Minibinder design against a bacterial methylated-DNA--protein-cysteine methyltransferase

The target is a bacterial methylated-DNA--protein-cysteine methyltransferase.

Target sequence: MESKAVYDSEIGKIEITCDEDGVTCIAIVQELSNNYEKTALADEAYEQISEYLNGRRRRFDFKYKLIGTQFQRKVWEELTKIPYGETRSYKEIAEAIGSPGAARAVGMANNKNPIMIAVPCHRVIGADGKLVGYAAGLAVKSHLLKLEADNK

Starting minibinder: NEEEDENLDDGAVDILAMLQQLYENPSDLEDFEELLRDIMRDNPGKRKRYTRVVKRRVRRIMRQELTREQRRAMERARELAEELAEELDNQ

Backbone model:
Amino acid sequence: MESKAVYDSEIGKIEITCDEDGVTCIAIVQELSNNYEKTALADEAYEQISEYLNGRRRRFDFKYKLIGTQFQRKVWEELTKIPYGETRSYKEIAEAIGSPGAARAVGMANNKNPIMIAVPCHRVIGADGKLVGYAAGLAVKSHLLKLEADNK
Amino acid sequence: NEEEDENLDDGAVDILAMLQQLYENPSDLEDFEELLRDIMRDNPGKRKRYTRVVKRRVRRIMRQELTREQRRAMERARELAEELAEELDNQ
Repeated sequence: MESKAVYDSEIGKIEITCDEDGVTCIAIVQELSNNYEKTALADEAYEQISEYLNGRRRRFDFKYKLIGTQFQRKVWEELTKIPYGETRSYKEIAEAIGSPGAARAVGMANNKNPIMIAVPCHRVIGADGKLVGYAAGLAVKSHLLKLEADNK
Repeated sequence: NEEEDENLDDGAVDILAMLQQLYENPSDLEDFEELLRDIMRDNPGKRKRYTRVVKRRVRRIMRQELTREQRRAMERARELAEELAEELDNQ
């Protein structure tokens, strides 16, 4: 059974989707859906996101699951290894997952990350330091990177 | 005798990764088209090579049991490779 909750934050309205086993999606939404239901898991996840946004949390331990293709999951799992305040290039991620020529495919997978912040896709940038793509928009990506740089 | 890969360049590796993703999630056809178009635009001398990469992998995938959506997506991927290479060569 799937539930969704929405929370106001400094980066916009954050929607958290959960099933019986964990959080399946954290995203910024512009339009609200219907039938929101806050659960203990969603509240726990949002509390940790809020602590992160305030500069007081670096690591997350709420239960989540990564639903996607095998390649996508490899990318997202590798993202979780990027330390707070560090960045990697798309090419570096492609190399780390054993697909060293697949930087474009990595970028597309990065942009489809279902669980923002806790799976830190914002920490992947272009080789020239440019912010290239981000599901929640480049302004949010820049905000998260500055937050981490200021608090590392 | 299926030819095992030789030294695949980055474009071919990207294409193969995206074809595997399309196999797993047939609704991602637009993502595949976008990636393939970018690769072929950036590599005009390799459009025939990339078309061959797509066609060979699709043929290999099509030997497996596929859902209707998977089969349709693979057929469209093959068609897109031919269409994009021809479209871009005529510009």

The structures and binding effects described here are a prediction model's estimates, presumably sensible ones, and none has been measured.

The first step is Ile39Tyr, and computed binding falls sharply. In the starting design, Ile39 on the binder's second helix rests against the target's Arg104, whose side chain has a hydrocarbon stem that suits an aliphatic neighbour. With tyrosine there, the binder cannot be placed with confidence. The longer, rigid ring may not fit this spot. The starting design remains the current lead.

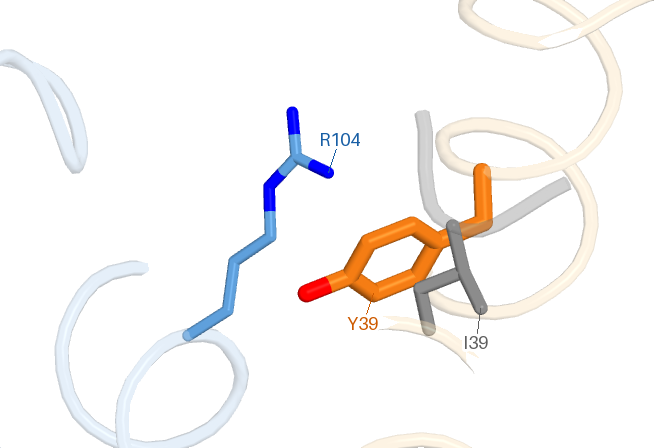
Ile39Tyr beside the target's Arg104, with the old side chain in gray, the new one in orange and target residues in blue. These views use one predicted model apiece and draw its polar contacts as dashes; the text follows the consensus of the predictions, so the two can differ.

With Gln21Thr + Asp31Glu, the modelled interaction gets weaker. Gln21, on the binder's first helix, lies against the target's Thr69 and Phe71, while the shorter threonine reaches only Thr69. On the second helix, Glu31 keeps the aspartate's contact with target Met108 and its salt bridge to Lys112. Losing Phe71 is the likelier cause, although the two mutations are not tested separately. Neither is kept.

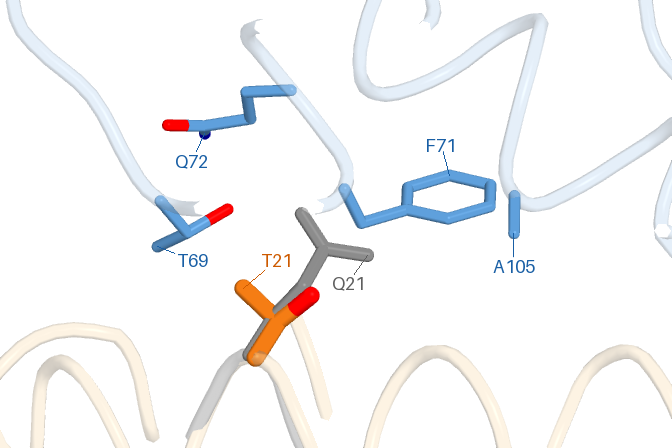
Gln21Thr with the target's Thr69, Phe71, Gln72 and Ala105.

Next comes Leu84Ile, which lowers computed binding by a large margin. This position is on the binder's fourth helix and has no consistent contact with the target in either form, so the contacts do not explain the result. Isoleucine branches close to the backbone and could disturb the binder's own packing, but that is a guess. Leucine stays.

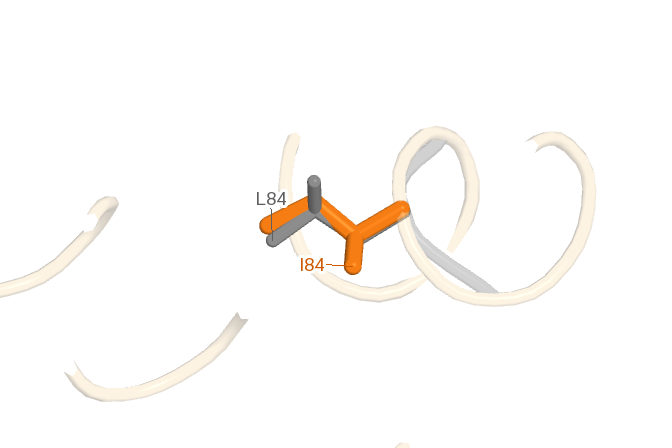
Leu84Ile, with the old binder laid onto the new pose and no target residue near enough to draw.

Asp10Pro + Met18Phe makes the modelled interaction much weaker. Both positions are on the binder's first helix. Asp10 sits against the target's Gly101, a contact that proline does not maintain. Met18 lies on target Ala105 and Met108, whereas Phe18 lies on Phe71 and Ala105.

The binder also shifts. Its Val13 leaves the target's Gly101 and Ala102, and its Asp14 leaves Ala102. New contacts form, with binder Ala17 meeting Gly101, Gln21 hydrogen bonding to Ser99 and Asp28 to the backbone of Phe71, but they apparently do not compensate. Proline could distort the helix, or the phenyl ring could push it aside. The pair is dropped.

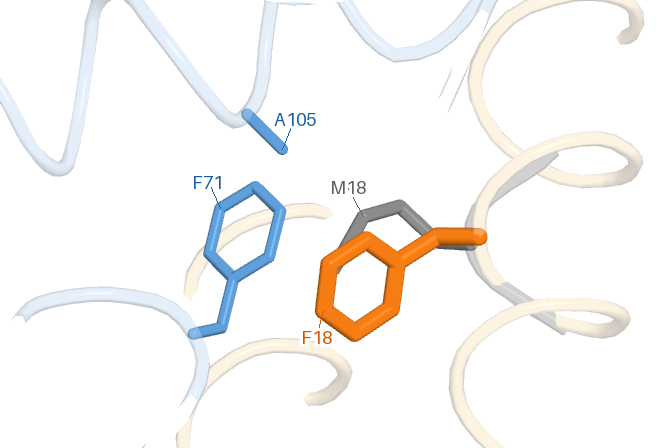
Met18Phe near the target's Phe71 and Ala105, with the old binder laid onto the new pose.

Under Gln20Lys, computed binding goes up. Gln20, on the binder's first helix, has no lasting target contact, and the lysine only grazes Gly98 in a target loop. The larger change is in how the binder sits. Its Ala17 moves from target Phe71 to Ala102, Met18 gains Phe71, and Gln21 forms a hydrogen bond to Lys74. Meanwhile binder Asp10 leaves Gly101 and Val13 leaves Ala102. The benefit probably comes from this reseating more than from the lysine's faint contact. This design becomes the current lead.

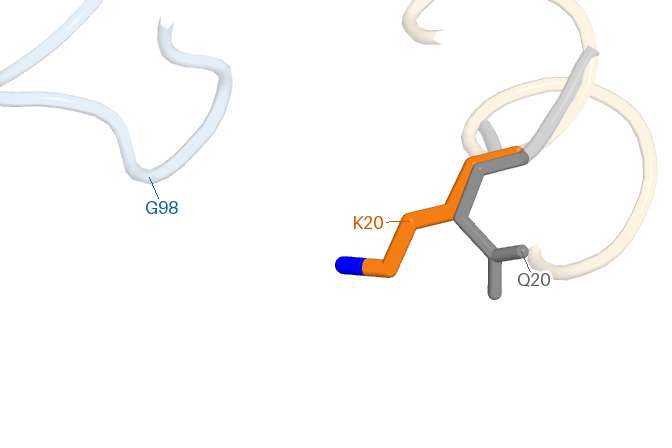
Gln20Lys near the target's Gly98, with the old binder laid onto the new pose.

The following step, Leu35Tyr + Ile39Asp, sends computed binding far down. In the current lead, binder Leu35 covers the target's Arg104, Ala105 and Met108, and Ile39 adjoins Arg104 one helical turn later. The variant has no reliable pose. Tyrosine may be too bulky for the leucine's place, and aspartate gives up nonpolar surface even though its charge complements arginine. Either could be responsible. Together with Ile39Tyr, this suggests that an aliphatic side chain suits position 39, and both original residues stay.

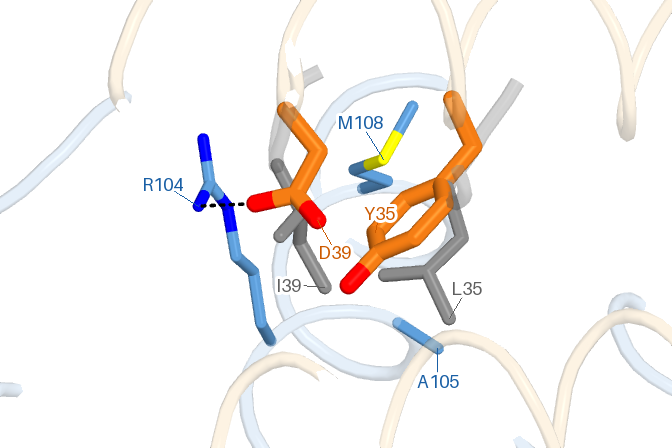
Leu35Tyr + Ile39Asp with the target's Arg104, Ala105 and Met108.

For Met18Leu + Gln21Ile, the modelled interaction is far weaker. Binder Met18 had been lying against the target's Phe71 and Ala105, and Gln21 had been touching Phe71 while hydrogen bonding to Lys74. After the change, the model finds no dependable arrangement. Both replacements are hydrophobic, but they are branched and have less reach, so shape may matter more than greasiness around Phe71. Their separate effects are unknown, and the current lead is unchanged.

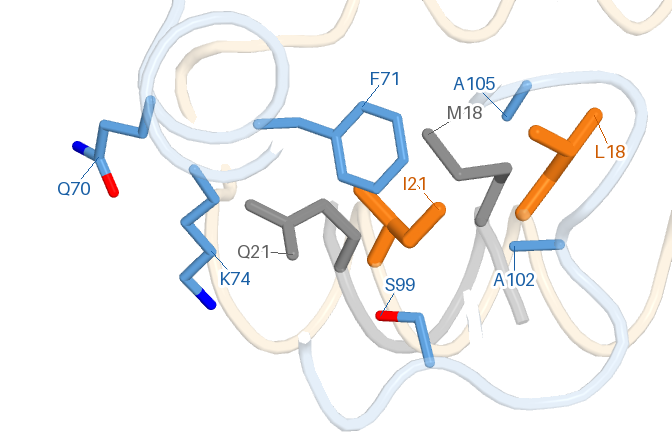
Met18Leu + Gln21Ile among target residues including Phe71, Lys74 and Ala105.

Glu34Met brings a large drop in computed binding. In the current lead, Glu34 on the binder's second helix forms a salt bridge with the target's Lys112. Methionine is similar in length but uncharged, and the variant's placement becomes uncertain. The charge pair probably helps hold this helix in position, so glutamate is retained.

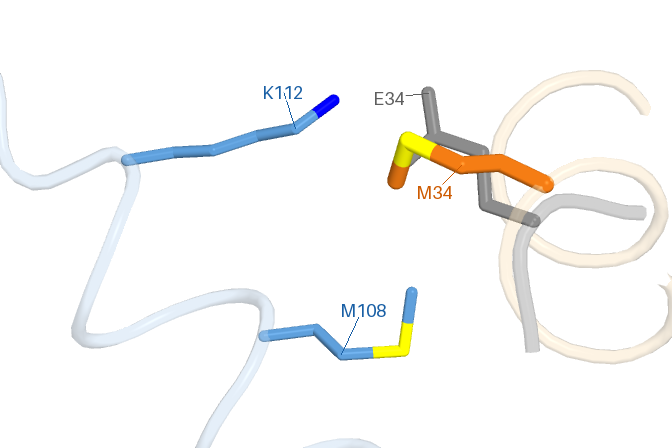
Glu34Met near the target's Met108 and Lys112, with the variant laid onto the earlier design's pose.

With Met18Phe + Lys20Thr, the modelled interaction weakens greatly. Binder residue 18 trades the target's Phe71 and Ala105 for Met108, and Thr20 lacks the lysine's light touch on Gly98. The binder slides, partly restoring its starting contacts: Asp10 returns to target Gly101, Val13 to Ala102 and Gln21 to Thr69. Ala17 loses Ala102, and Gln21 loses both Phe71 and Lys74. Removing the lysine may undo the earlier reseating, though phenylalanine at 18 has now accompanied a shifted pose and a large loss in two different pairings. Neither mutation goes forward.

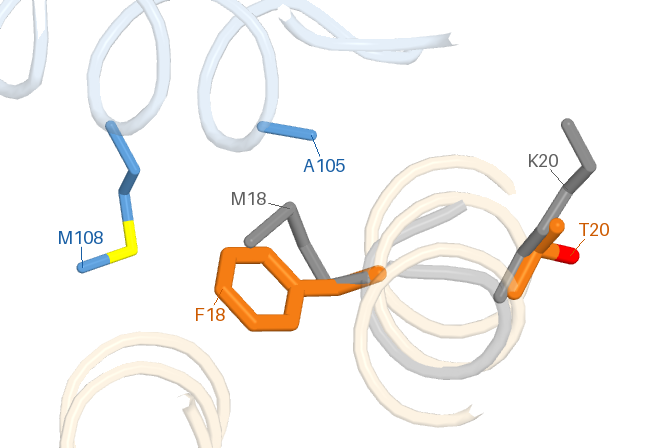
Met18Phe + Lys20Thr with the target's Ala105 and Met108, the old binder laid onto the new pose.

Glu30Gln raises computed binding. On the binder's second helix, Glu30 rests on the target's Thr69 and forms a salt bridge with Lys112. The neutral glutamine only brushes Thr69, Gln72 and Lys112, so the contacts alone do not account for the gain. One possibility is that removing a charge eases repulsion among the binder's nearby acidic residues, while Glu34 remains available to pair with Lys112. Gln30 joins Lys20 in the current lead.

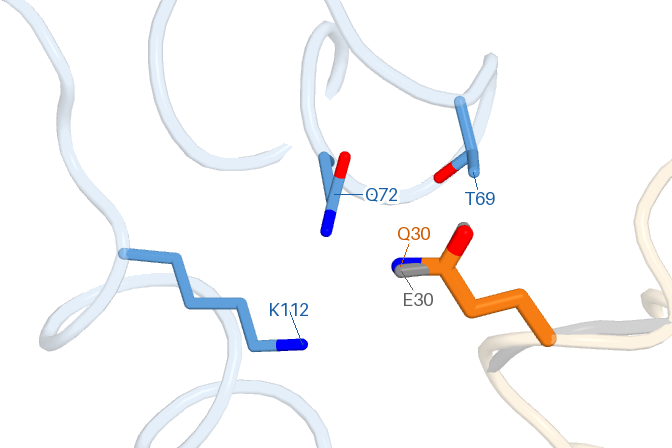
Glu30Gln with the target's Thr69, Gln72 and Lys112.

After Asp14Tyr, computed binding is much lower. Asp14, on the binder's first helix, nestles against the target's Ala102 and Arg104 and hydrogen bonds to the backbone of Ala103, Arg104 and Ala105. These residues begin a target helix, where exposed backbone NH groups and a partial positive charge suit a small carboxylate. Tyrosine is unlikely to reproduce this cap, and no trustworthy pose emerges. Aspartate stays.

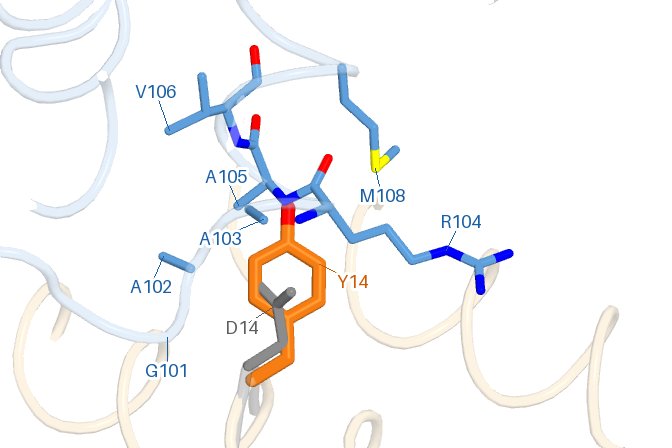
Asp14Tyr beside the target stretch from Gly101 to Val106 and Met108, with the variant laid onto the earlier design's pose.

The step Glu4Asp + Gln21His strengthens the modelled interaction. Residue 4, in a loop near the binder's N-terminus, makes no regular target contact before or after. His21 keeps the glutamine's contact with target Phe71 but loses the hydrogen bond to Lys74. Nearby, binder Asp28 now lies against Gln70 and hydrogen bonds to the backbone of Phe71, while Asn25 loses its hydrogen bond to Gln70.

Histidine's flat ring may suit Phe71 better than glutamine or the branched threonine and isoleucine tried earlier. It is the likelier contributor because it is at the interface, but its effect is not isolated. Both mutations enter the current lead.

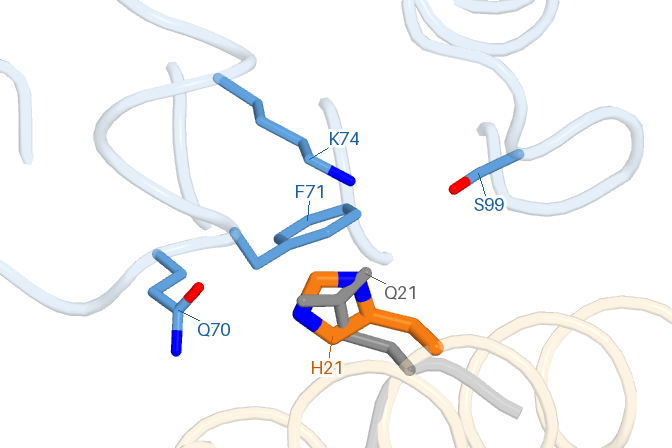
Gln21His with the target's Gln70, Phe71, Lys74 and Ser99.

Asp42Glu + Arg76Phe leaves computed binding about where it was. On the binder's second helix, either acid at 42 forms a salt bridge with the target's Arg104, whose flexible side chain can presumably accommodate the extra length. Position 76, on the fourth helix, has no persistent target contact as arginine or phenylalanine. The pair is not adopted.

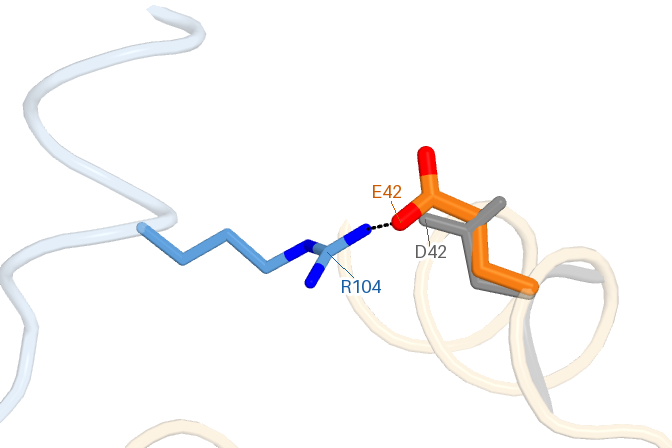
Asp42Glu beside the target's Arg104.

Asp31Asn weakens the modelled interaction severely. In the current lead, binder Asp31 hydrogen bonds to the target's Thr69 and sits against Thr69 and Phe71. Asparagine is nearly the same size, yet the variant cannot be docked with confidence. It removes the charge and swaps an accepting oxygen for a donating NH2 group, which suggests that the carboxylate matters here. The earlier Asp31Glu kept both its charge and its contacts, albeit in the starting pose. Asp31 is retained.

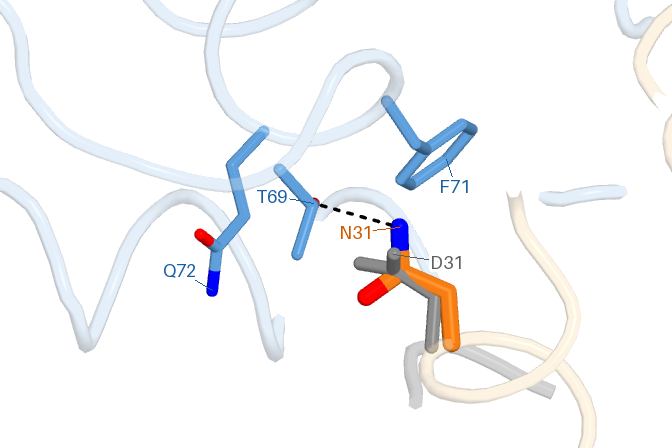
Asp31Asn with the target's Thr69, Phe71 and Gln72.

With Asp28Glu, computed binding goes down steeply. Asp28, in the loop between the binder's first two helices, rests on the target's Gln70 and hydrogen bonds to the backbone of Gln70 and Phe71. Glutamate keeps the charge, but the pose is no longer well defined. Backbone groups have little freedom to adjust, so the added methylene probably carries the carboxylate out of position. The current lead stands.

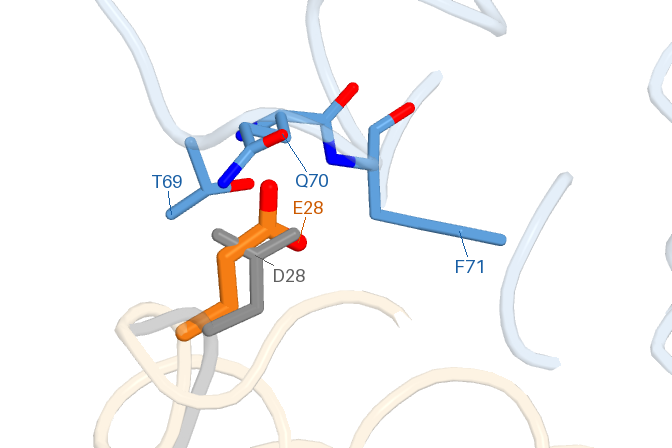
Asp28Glu near the target's Thr69, Gln70 and Phe71, with the variant laid onto the earlier design's pose.

The best design overall carries Glu4Asp + Gln20Lys + Gln21His + Glu30Gln. Its computed binding is far above that of the starting design, and its interface is predicted with confidence.

Final sequence: NEEDDENLDDGAVDILAMLKHLYENPSDLQDFEELLRDIMRDNPGKRKRYTRVVKRRVRRIMRQELTREQRRAMERARELAEELAEELDNQ

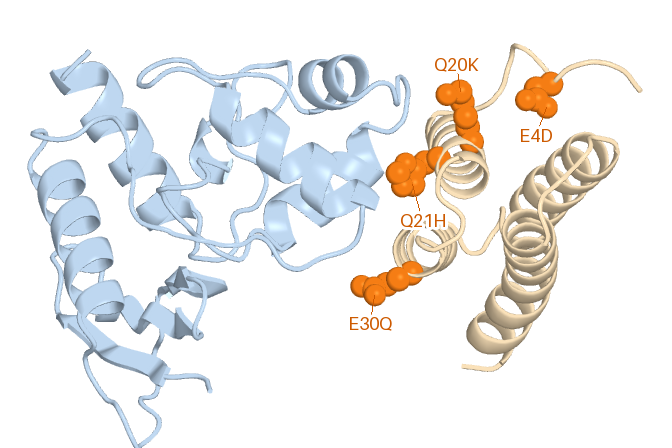
The whole final complex, with the target in pale blue, the binder in pale orange and side chains that differ from the start as orange spheres.

For this target, the predictions favor short acidic side chains at precise hydrogen-bonding sites: binder Asp14 at the backbone of Ala103 to Ala105, Asp28 at the backbone of Gln70 and Phe71, and Asp31 at Thr69. They also favor acids facing the target's basic residues, with Glu34 at Lys112 and Asp38 and Asp42 at Arg104. Glutamate appears tolerable at 42, and Asp38 is untested.

Between these polar sites, the preferred binder has flexible Met18 against the target's Phe71 and Ala105, His21 against Phe71, aliphatic Leu35 across Arg104, Ala105 and Met108, and Ile39 beside Arg104. At the edges, neutral glutamine is favored at 30 and lysine at 20, the latter apparently through its effect on the pose.

The predictions argue against tyrosine at 14 or 39, removing the charge at 31 or 34, and lengthening Asp28. Aromatic residues at 18 or 35, leucine at 18, aspartate at 39, proline at 10 and threonine or isoleucine at 21 also look unfavorable, though they appear only in paired mutations. Distance from the interface is no guarantee of safety, since even Leu84Ile costs a great deal of computed binding.